The target was the chemotaxis protein CheW: MGQKQAVIFELDKVLYGIDIIEVQEIIRMVEITPVAESEFSTEGIVNLRGQVIPVMNLCRRLNLTTKDPDKDSRIIVTEHNGIKTGLVVDRVLEVGTYDEACTAPPGEIGFESRYLREIVKKQNNLWLILSLQELHQ

The starting binder was a nanobody, numbered sequentially along its chain: QVKLQESGGGLVQPGESLTLSCAVSVRLSSSIILGWYRQAPGKQREMVASITYGGRAIYLDSVKGRFTVSRDNTKNTVKLQMNSLKPEDTAIYYCNAKLFRGGELYHYWGQGTQVTVSS

A model of the two together, with the target as the first chain:
């Protein structure tokens, strides 16, 4: 009963996650229309079946190395508080299942970031679970 | 190929209850998120409830406290218990599965079941 699930993806070779229940779609890269005077982390907008969705470059938001999209790049369409946002990521891997007992707060293991909700300790990996609420502030 | 079949819709009076059920054609796994959506005449389809393999659920604000989603992973079913029904709950209700596989996310939909709450 204490199990949680996240979509696990890669940013700059590091594993991150977003709570699976907040993920609406995972789409291949499409042409993103730039928006004038947008924030640094904003890539622009996409038209998804008639719906205009803002798209954020997640590497820029987290101050990570940004690369040109390739065949593995994806847009994760999330919904939080009724608002859809696309997140550009380097590669989507899996749905990860984890027990709440295997989590730690970011500061406990030396990772401090306002954007992290929790860190999942796997035997050979860490998953950095993001807070959509913080990403949008 | 995921096939979804809803049942349990009908005509009820305000304040009454209904239980919707959905049979899913594949074994339920941790990669499948199940849910219920509804579409009223002239409106866009909206999420009513979603539930993970582990039983964590989220709800449309207007149904919180009245509706409960549950899933039975051994019987491959998802249910929506709808209590204290109101005329505004009148809609076609669709069962939905989100399947994560190979880095992709796929949506599958049932044919829908009508729920009508008389005024």
């Amino acid at each position: 009963m204490g199990q949680k699930q996240a979509v696990i993806f890669e940013l700059d070779k590091v594993l991150y996650g977003i709570d699976i229940i907040e993920v609406q779609e995972i789409i291949r890269m499409v042409e993103i229309t730039p928006v004038a005077e947008s924030e640094f982390s904003t890539e622009g907008i996409v038209n998804l079946r008639g719906q205009v969705i803002p798209v954020m470059n997640l590497c820029r938001r987290l101050n990570l190395t940004t690369k040109d999209p390739d065949k593995d790049s994806r847009i994760i369409v999330t919904e939080h508080n009724g608002i859809k946002t696309g997140l550009v990521v380097d590669r989507v891997l899996e749905v990860g299942t984890y027990d709440e007992a295997c989590t730690a707060p970011p500061g406990e293991i030396g990772f401090e970031s306002r954007y992290l909700r929790e860190i999942v300790k796997k035997q050979n990996n860490l998953w950095l679970i993001l807070s959509l609420q913080e990403l949008h502030q | 190929q995921v096939k979804l079949q809803e049942s349990g819709g009908g005509l009820v009076q305000p304040g009454e209850s209904l239980t919707l059920s959905c049979a899913v054609s594949v074994r339920l796994s941790s990669s499948i998120i199940l849910g219920w959506y509804r579409q009223a005449p002239g409106k866009q389809r909206e999420m009513v409830a979603s539930i993970t393999y582990g039983g964590r659920a989220i709800y449309l604000d207007s149904v919180k406290g009245r509706f409960t989603v549950s899933r039975d992973n051994t019987k491959n079913t998802v249910k929506l218990q709808m209590n204290s029904l109101k005329p505004e709950d009148t809609a076609i209700y669709y069962c939905n599965a989100k399947l994560f596989r190979g880095g992709e996310l796929y949506h599958y939909w049932g044919q829908g079941t009508q729920v009508t709450v008389s005024s």

All the structures and binding outcomes described here were computed predictions, not measurements.

The first mutant changed Leu105 to Pro in the binder's CDR3, where the leucine had rested against Glu25 and Ile26 of the target. This substitution was expected to reduce affinity sharply, and the starting design remained the template, the best design so far. No reliable binding pose emerged, perhaps because proline restricted the backbone and removed an amide hydrogen beside a target strand.

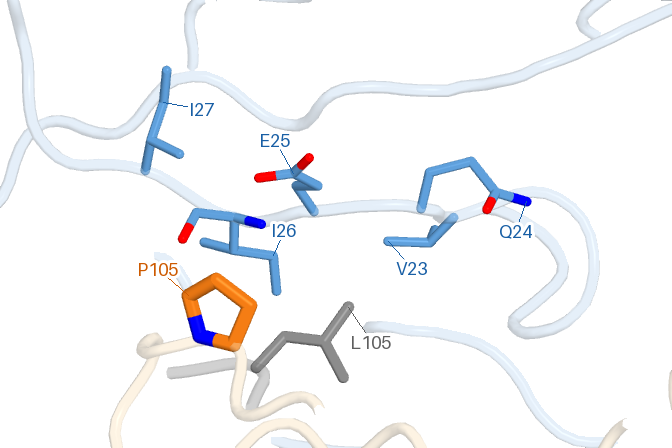
Leu105 to Pro, overlaid on the template's pose, with the old side chain gray, the new one orange and target residues Val23 to Ile27 blue. Throughout, dashed lines are the polar contacts of just the one model drawn; some don't hold up in repeat predictions, and the text doesn't count them.

In CDR2, the next substitution was Gly54 to Asp, at a position with no stable contact to CheW. Predicted affinity was essentially unchanged, and the glycine stayed. The aspartate only grazed the target's Gln3, apparently too lightly to matter.

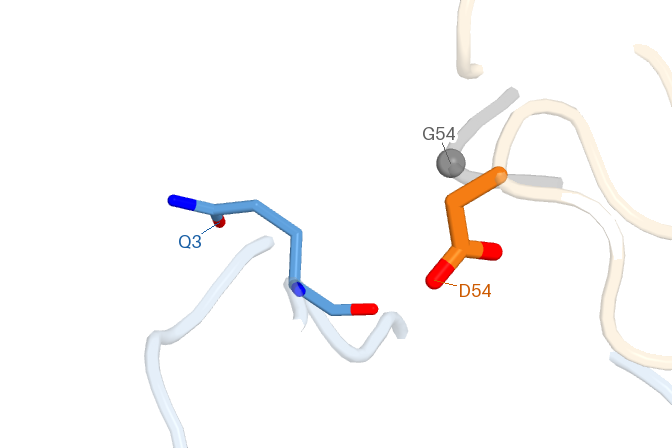
Gly54 to Asp, beside target Gln3.

Ser50 to Asn altered another CDR2 residue, one that lay against the target's helical Ile21. This too was expected to leave affinity about the same, and it was not kept. Asparagine still met Ile21, suggesting that either small polar side chain could fit.

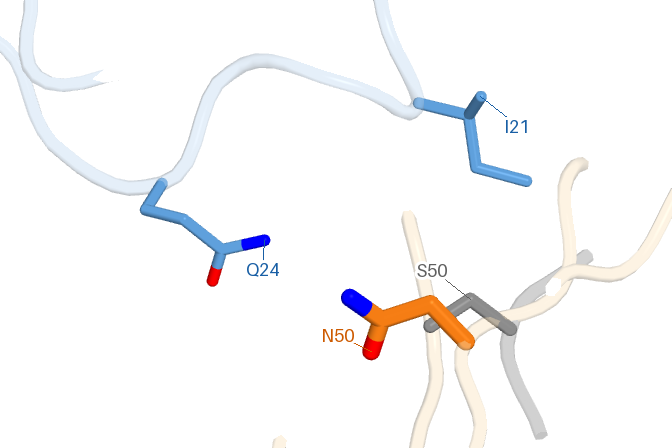
Ser50 to Asn, with target Ile21 and Gln24.

Ala57 to Ile enlarged a CDR2 side chain that only brushed the same Ile21. The prediction was for reduced affinity, so alanine was retained. Isoleucine touched Ile21 just as lightly, and the contacts did not explain the loss.

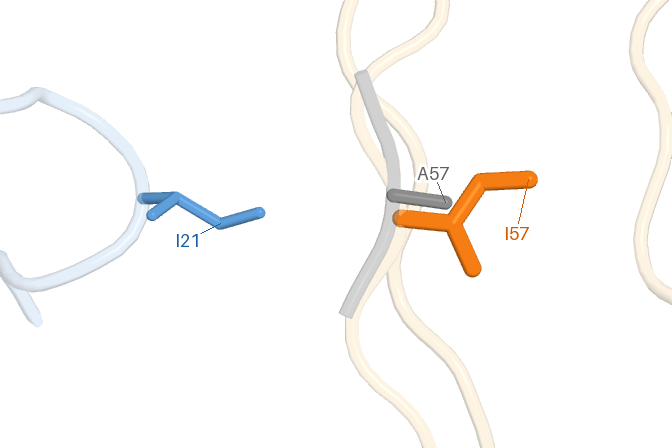
Ala57 to Ile, near target Ile21.

Back in CDR3, Phe100 to Asp replaced a ring that sat against Val7, Ile26 and Val95 of CheW. A large reduction in affinity was expected, and the template stood. The mutant could not be placed with confidence, probably because a short, charged side chain was a poor partner for that hydrophobic patch.

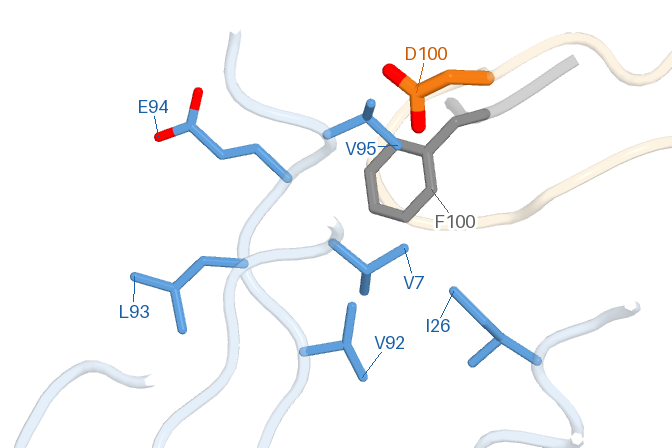
Phe100 to Asp, with target Val7, Ile26 and Val92 to Val95.

In CDR1, Ser31 to Thr added a methyl group to a residue that had no consistent target contact. The substitution was expected to enhance affinity, and this mutant became the template. Threonine reached the target's Val95, and its methyl likely supplied nonpolar surface that serine lacked.

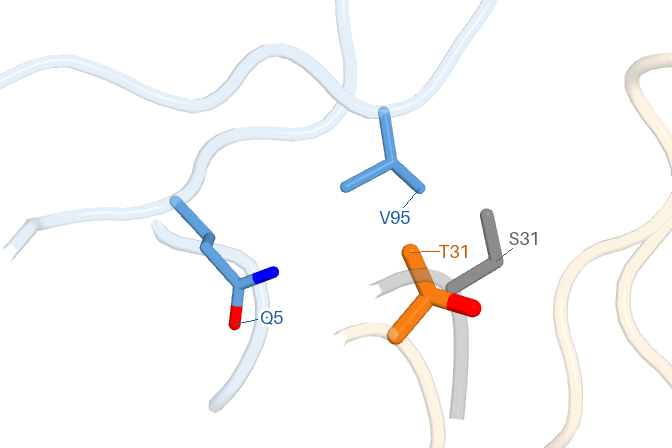
Ser31 to Thr, with target Gln5 and Val95.

With Thr31 in place, His107 to Glu changed a CDR3 residue that hydrogen-bonded to the backbone of CheW's Gln24. Expected affinity fell steeply, so histidine stayed. No dependable pose was found. Glutamate could not donate a hydrogen bond as histidine could, and its charge may also have been repelled by the target's nearby Glu25.

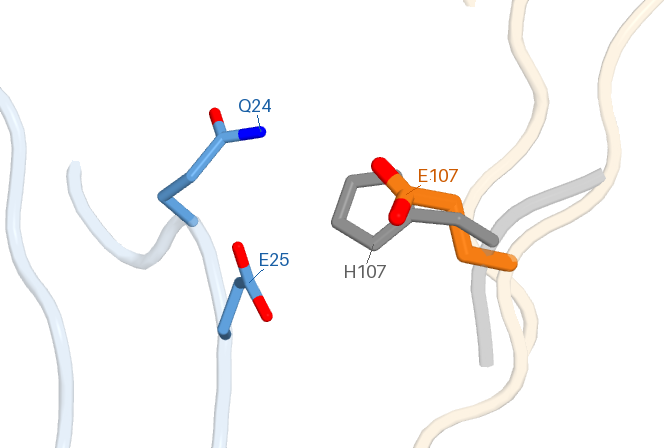
His107 to Glu, overlaid on the template's pose, with target Gln24 and Glu25.

Leu105 to Met revisited the CDR3 leucine, which now lay along target Gln24, Glu25 and Ile26. Enhanced affinity was predicted, and Met105 joined Thr31 in the template. Methionine contacted Val23, Glu25 and Ile26, and its backbone hydrogen-bonded to that of Ile26. Its flexible, unbranched side chain may have let the loop settle against the target strand. Other contacts moved too: the binder's Phe100 traded Val7 for Val92, its Arg56 reached Ile21 and its Glu104 met Arg28, while its Tyr37 and Ser50 let go of Gln24 and Ile21, respectively.

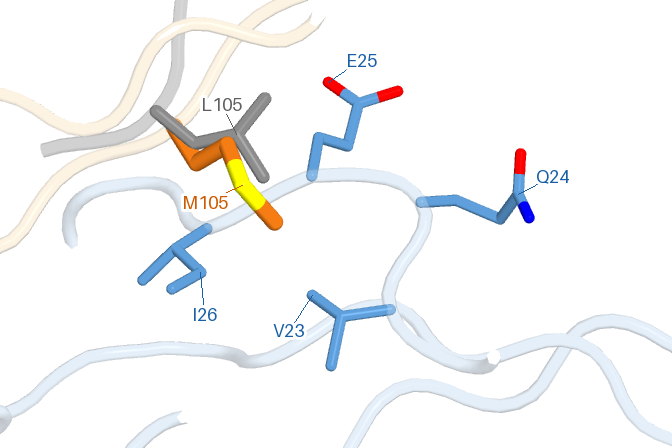
Leu105 to Met, with target Val23, Gln24, Glu25 and Ile26.

Gly54 to Asp was then tried on this template, where the glycine still had no lasting partner on CheW. This time it was expected to reduce affinity, and it was set aside. Aspartate now pressed against the target's Gln3. The closer approach may have made a side chain costly where it had been harmless, though the contact alone did not establish why.

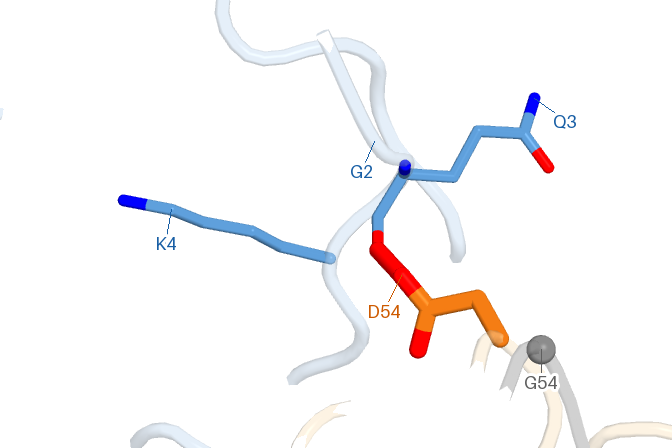
Gly54 to Asp, with target Gly2, Gln3 and Lys4.

Phe100 to Pro removed the aromatic ring from its seat on target Ile26, Val92, Glu94 and Val95. Predicted affinity dropped greatly, and the template was unchanged. Proline touched only Ile20 and Val95, and the nanobody shifted, gaining contacts such as its Gln44 with target Gln51 but losing others, including the hydrogen bond from its Ser30 backbone to target Gln5. Proline was probably too small and too rigid to cover the patch.

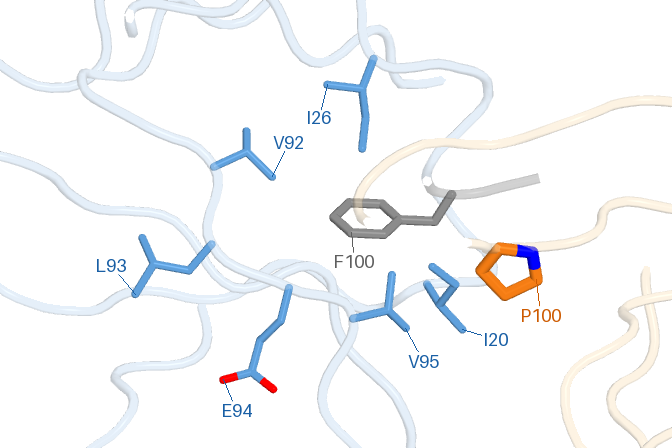
Phe100 to Pro, with target Ile20, Ile26 and Val92 to Val95.

Phe100 to Leu put an aliphatic side chain in place of the ring on that same patch. It was expected to reduce affinity, though less severely than proline, and was not adopted. Leucine held Val92, Glu94 and Val95 but lost Ile26. New hydrogen bonds from the binder's backbone to target Gln5 and Arg74 apparently did not make up for the shorter reach.

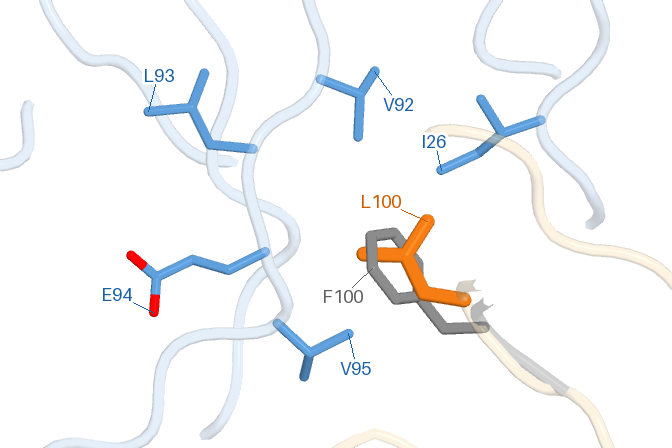
Phe100 to Leu, with target Ile26 and Val92 to Val95.

Further along CDR3, Glu104 to Pro replaced a residue that leaned on the target's Arg28 and formed a salt bridge with it. The expected result was a much lower affinity, so glutamate remained. The mutant had no convincing pose. Either the lost charge pairing or a constrained loop backbone could have been responsible.

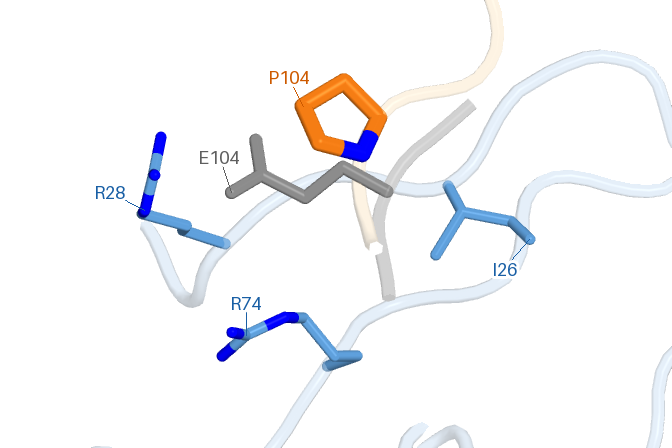
Glu104 to Pro, with target Ile26, Arg28 and Arg74.

Phe100 to Val exchanged the ring spanning target Ile26, Val92, Glu94 and Val95 for a short, branched side chain. This was predicted to reduce affinity substantially and was dropped. Valine kept only Val95, and although the binder's Glu104 gained a salt bridge to target Arg74, contacts with Gln5, Ile21 and Arg28 were lost. Hydrophobicity without sufficient size seemed inadequate here.

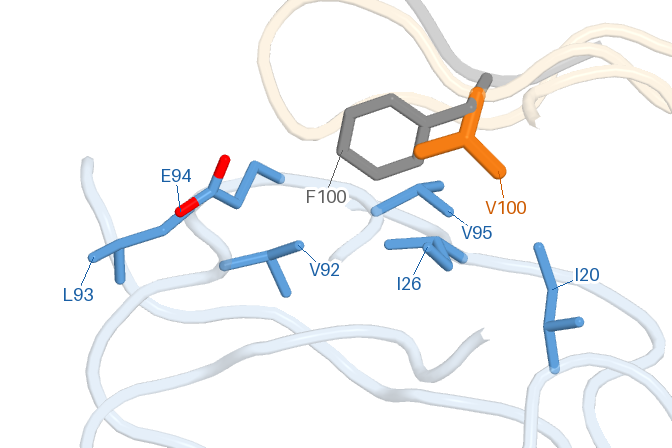
Phe100 to Val, with target Ile20, Ile26 and Val92 to Val95.

Lys98 to Arg changed a CDR3 residue that hydrogen-bonded to the backbone of CheW's Val23. Affinity was expected to be enhanced, and Arg98 was carried forward with Thr31 and Met105. Arginine preserved the bond and also lay against target Gln24, plausibly helped by its broad, flat guanidinium group. In CDR2, the Gly54 backbone gained hydrogen bonds to target Gln3 and Gln5, and Arg56 reached target Gly2, while the binder's Ser30 released Gln5. Some of the benefit may have come from that rearrangement.

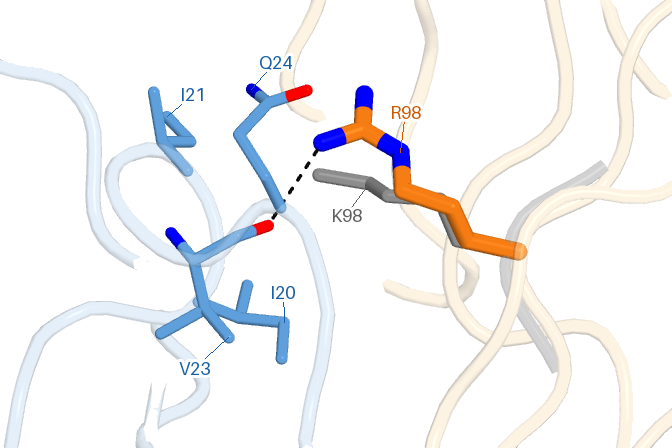
Lys98 to Arg, with target Ile20, Ile21, Val23 and Gln24.

Arg56 to Tyr replaced that CDR2 arginine, which touched target Gly2, Lys4 and Ile21 and formed a salt bridge with Asp19. A steep loss of affinity was predicted, and the template kept its arginine. Tyrosine retained only Ile21, and the Gly54 hydrogen bonds disappeared, though the binder's Gly103 gained one to target Arg74. The salt bridge had probably helped hold CDR2 against the target's N-terminal segment.

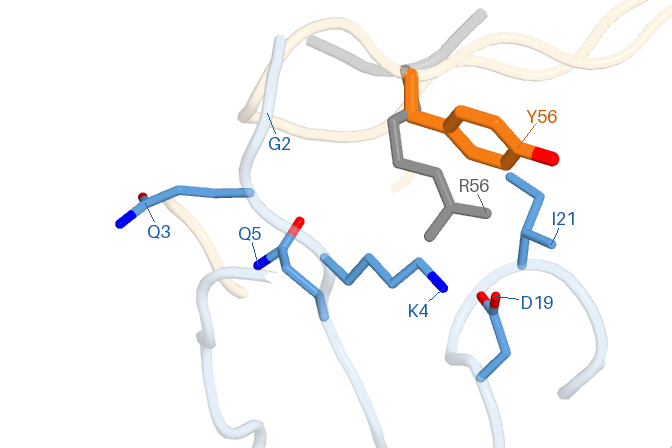
Arg56 to Tyr, with target Gly2 to Gln5, Asp19 and Ile21.

Phe100 to Val was repeated with Arg98 present and the ring still covering target Ile26, Val92, Glu94 and Val95. Once again it was expected to reduce affinity greatly, and phenylalanine stayed. Valine reached Ile26 and Val95 but missed Val92 and Glu94, and the binder's Gly54 lost its hydrogen bonds as others formed elsewhere. The smaller side chain still seemed unable to fill the site.

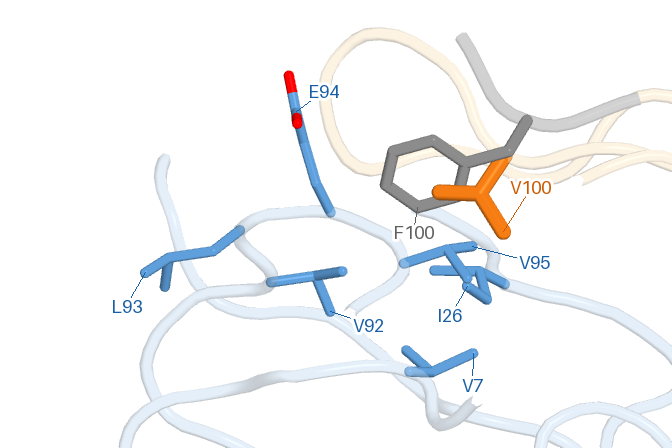
Phe100 to Val, with target Val7, Ile26 and Val92 to Val95.

Met105 to Tyr put a ring where methionine had nestled among target Ile20, Val23 and Ile26, with its backbone bonded to Ile26. Predicted affinity was far lower, and the substitution was discarded. No trustworthy pose remained, possibly because the bulky, rigid side chain could not fit while the two backbones stayed paired.

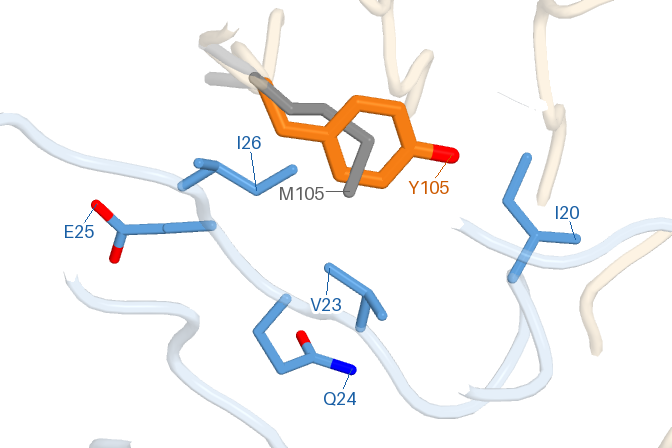
Met105 to Tyr, with target Ile20 and Val23 to Ile26.

The best design therefore combined Ser31 to Thr, Leu105 to Met and Lys98 to Arg. Its interface was modelled with confidence, and together these substitutions were expected to enhance affinity greatly over the start.

Its sequence was: QVKLQESGGGLVQPGESLTLSCAVSVRLSSTIILGWYRQAPGKQREMVASITYGGRAIYLDSVKGRFTVSRDNTKNTVKLQMNSLKPEDTAIYYCNARLFRGGEMYHYWGQGTQVTVSS

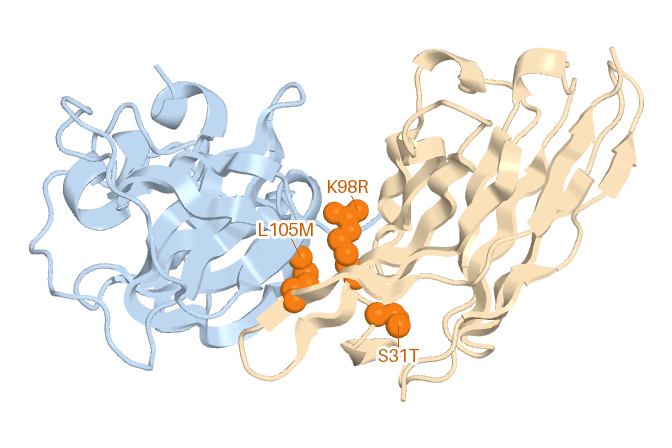
The final complex, with CheW pale blue, the nanobody pale orange and the side chains that differ from the start as orange spheres.

Overall, the predictions favored a binder whose CDR3 lay along CheW from Val23 to Arg28. That meant a large aromatic Phe100 bridging target Ile26 and the Val92 to Val95 strand, and a flexible, hydrophobic Met105 whose backbone paired with Ile26. Around them, Arg98 and His107 hydrogen-bonded to the target backbone, while the binder's acidic Glu104 and basic Arg56 paired with target Arg28 and Asp19. Threonine was preferred to serine at binder position 31, although its Val95 contact did not persist in the final model. The binder's Ile32, Ile33, Thr52 and Ile58 covered target Ile20 and Ile21 but were never varied.

The predictions argued against smaller or acidic residues at binder position 100, proline at 100, 104 or 105, tyrosine at 56 or 105, glutamate at 107 and isoleucine at 57. At position 54, where the backbone ultimately made the contacts, aspartate was at best neutral, and glycine remained the favored choice.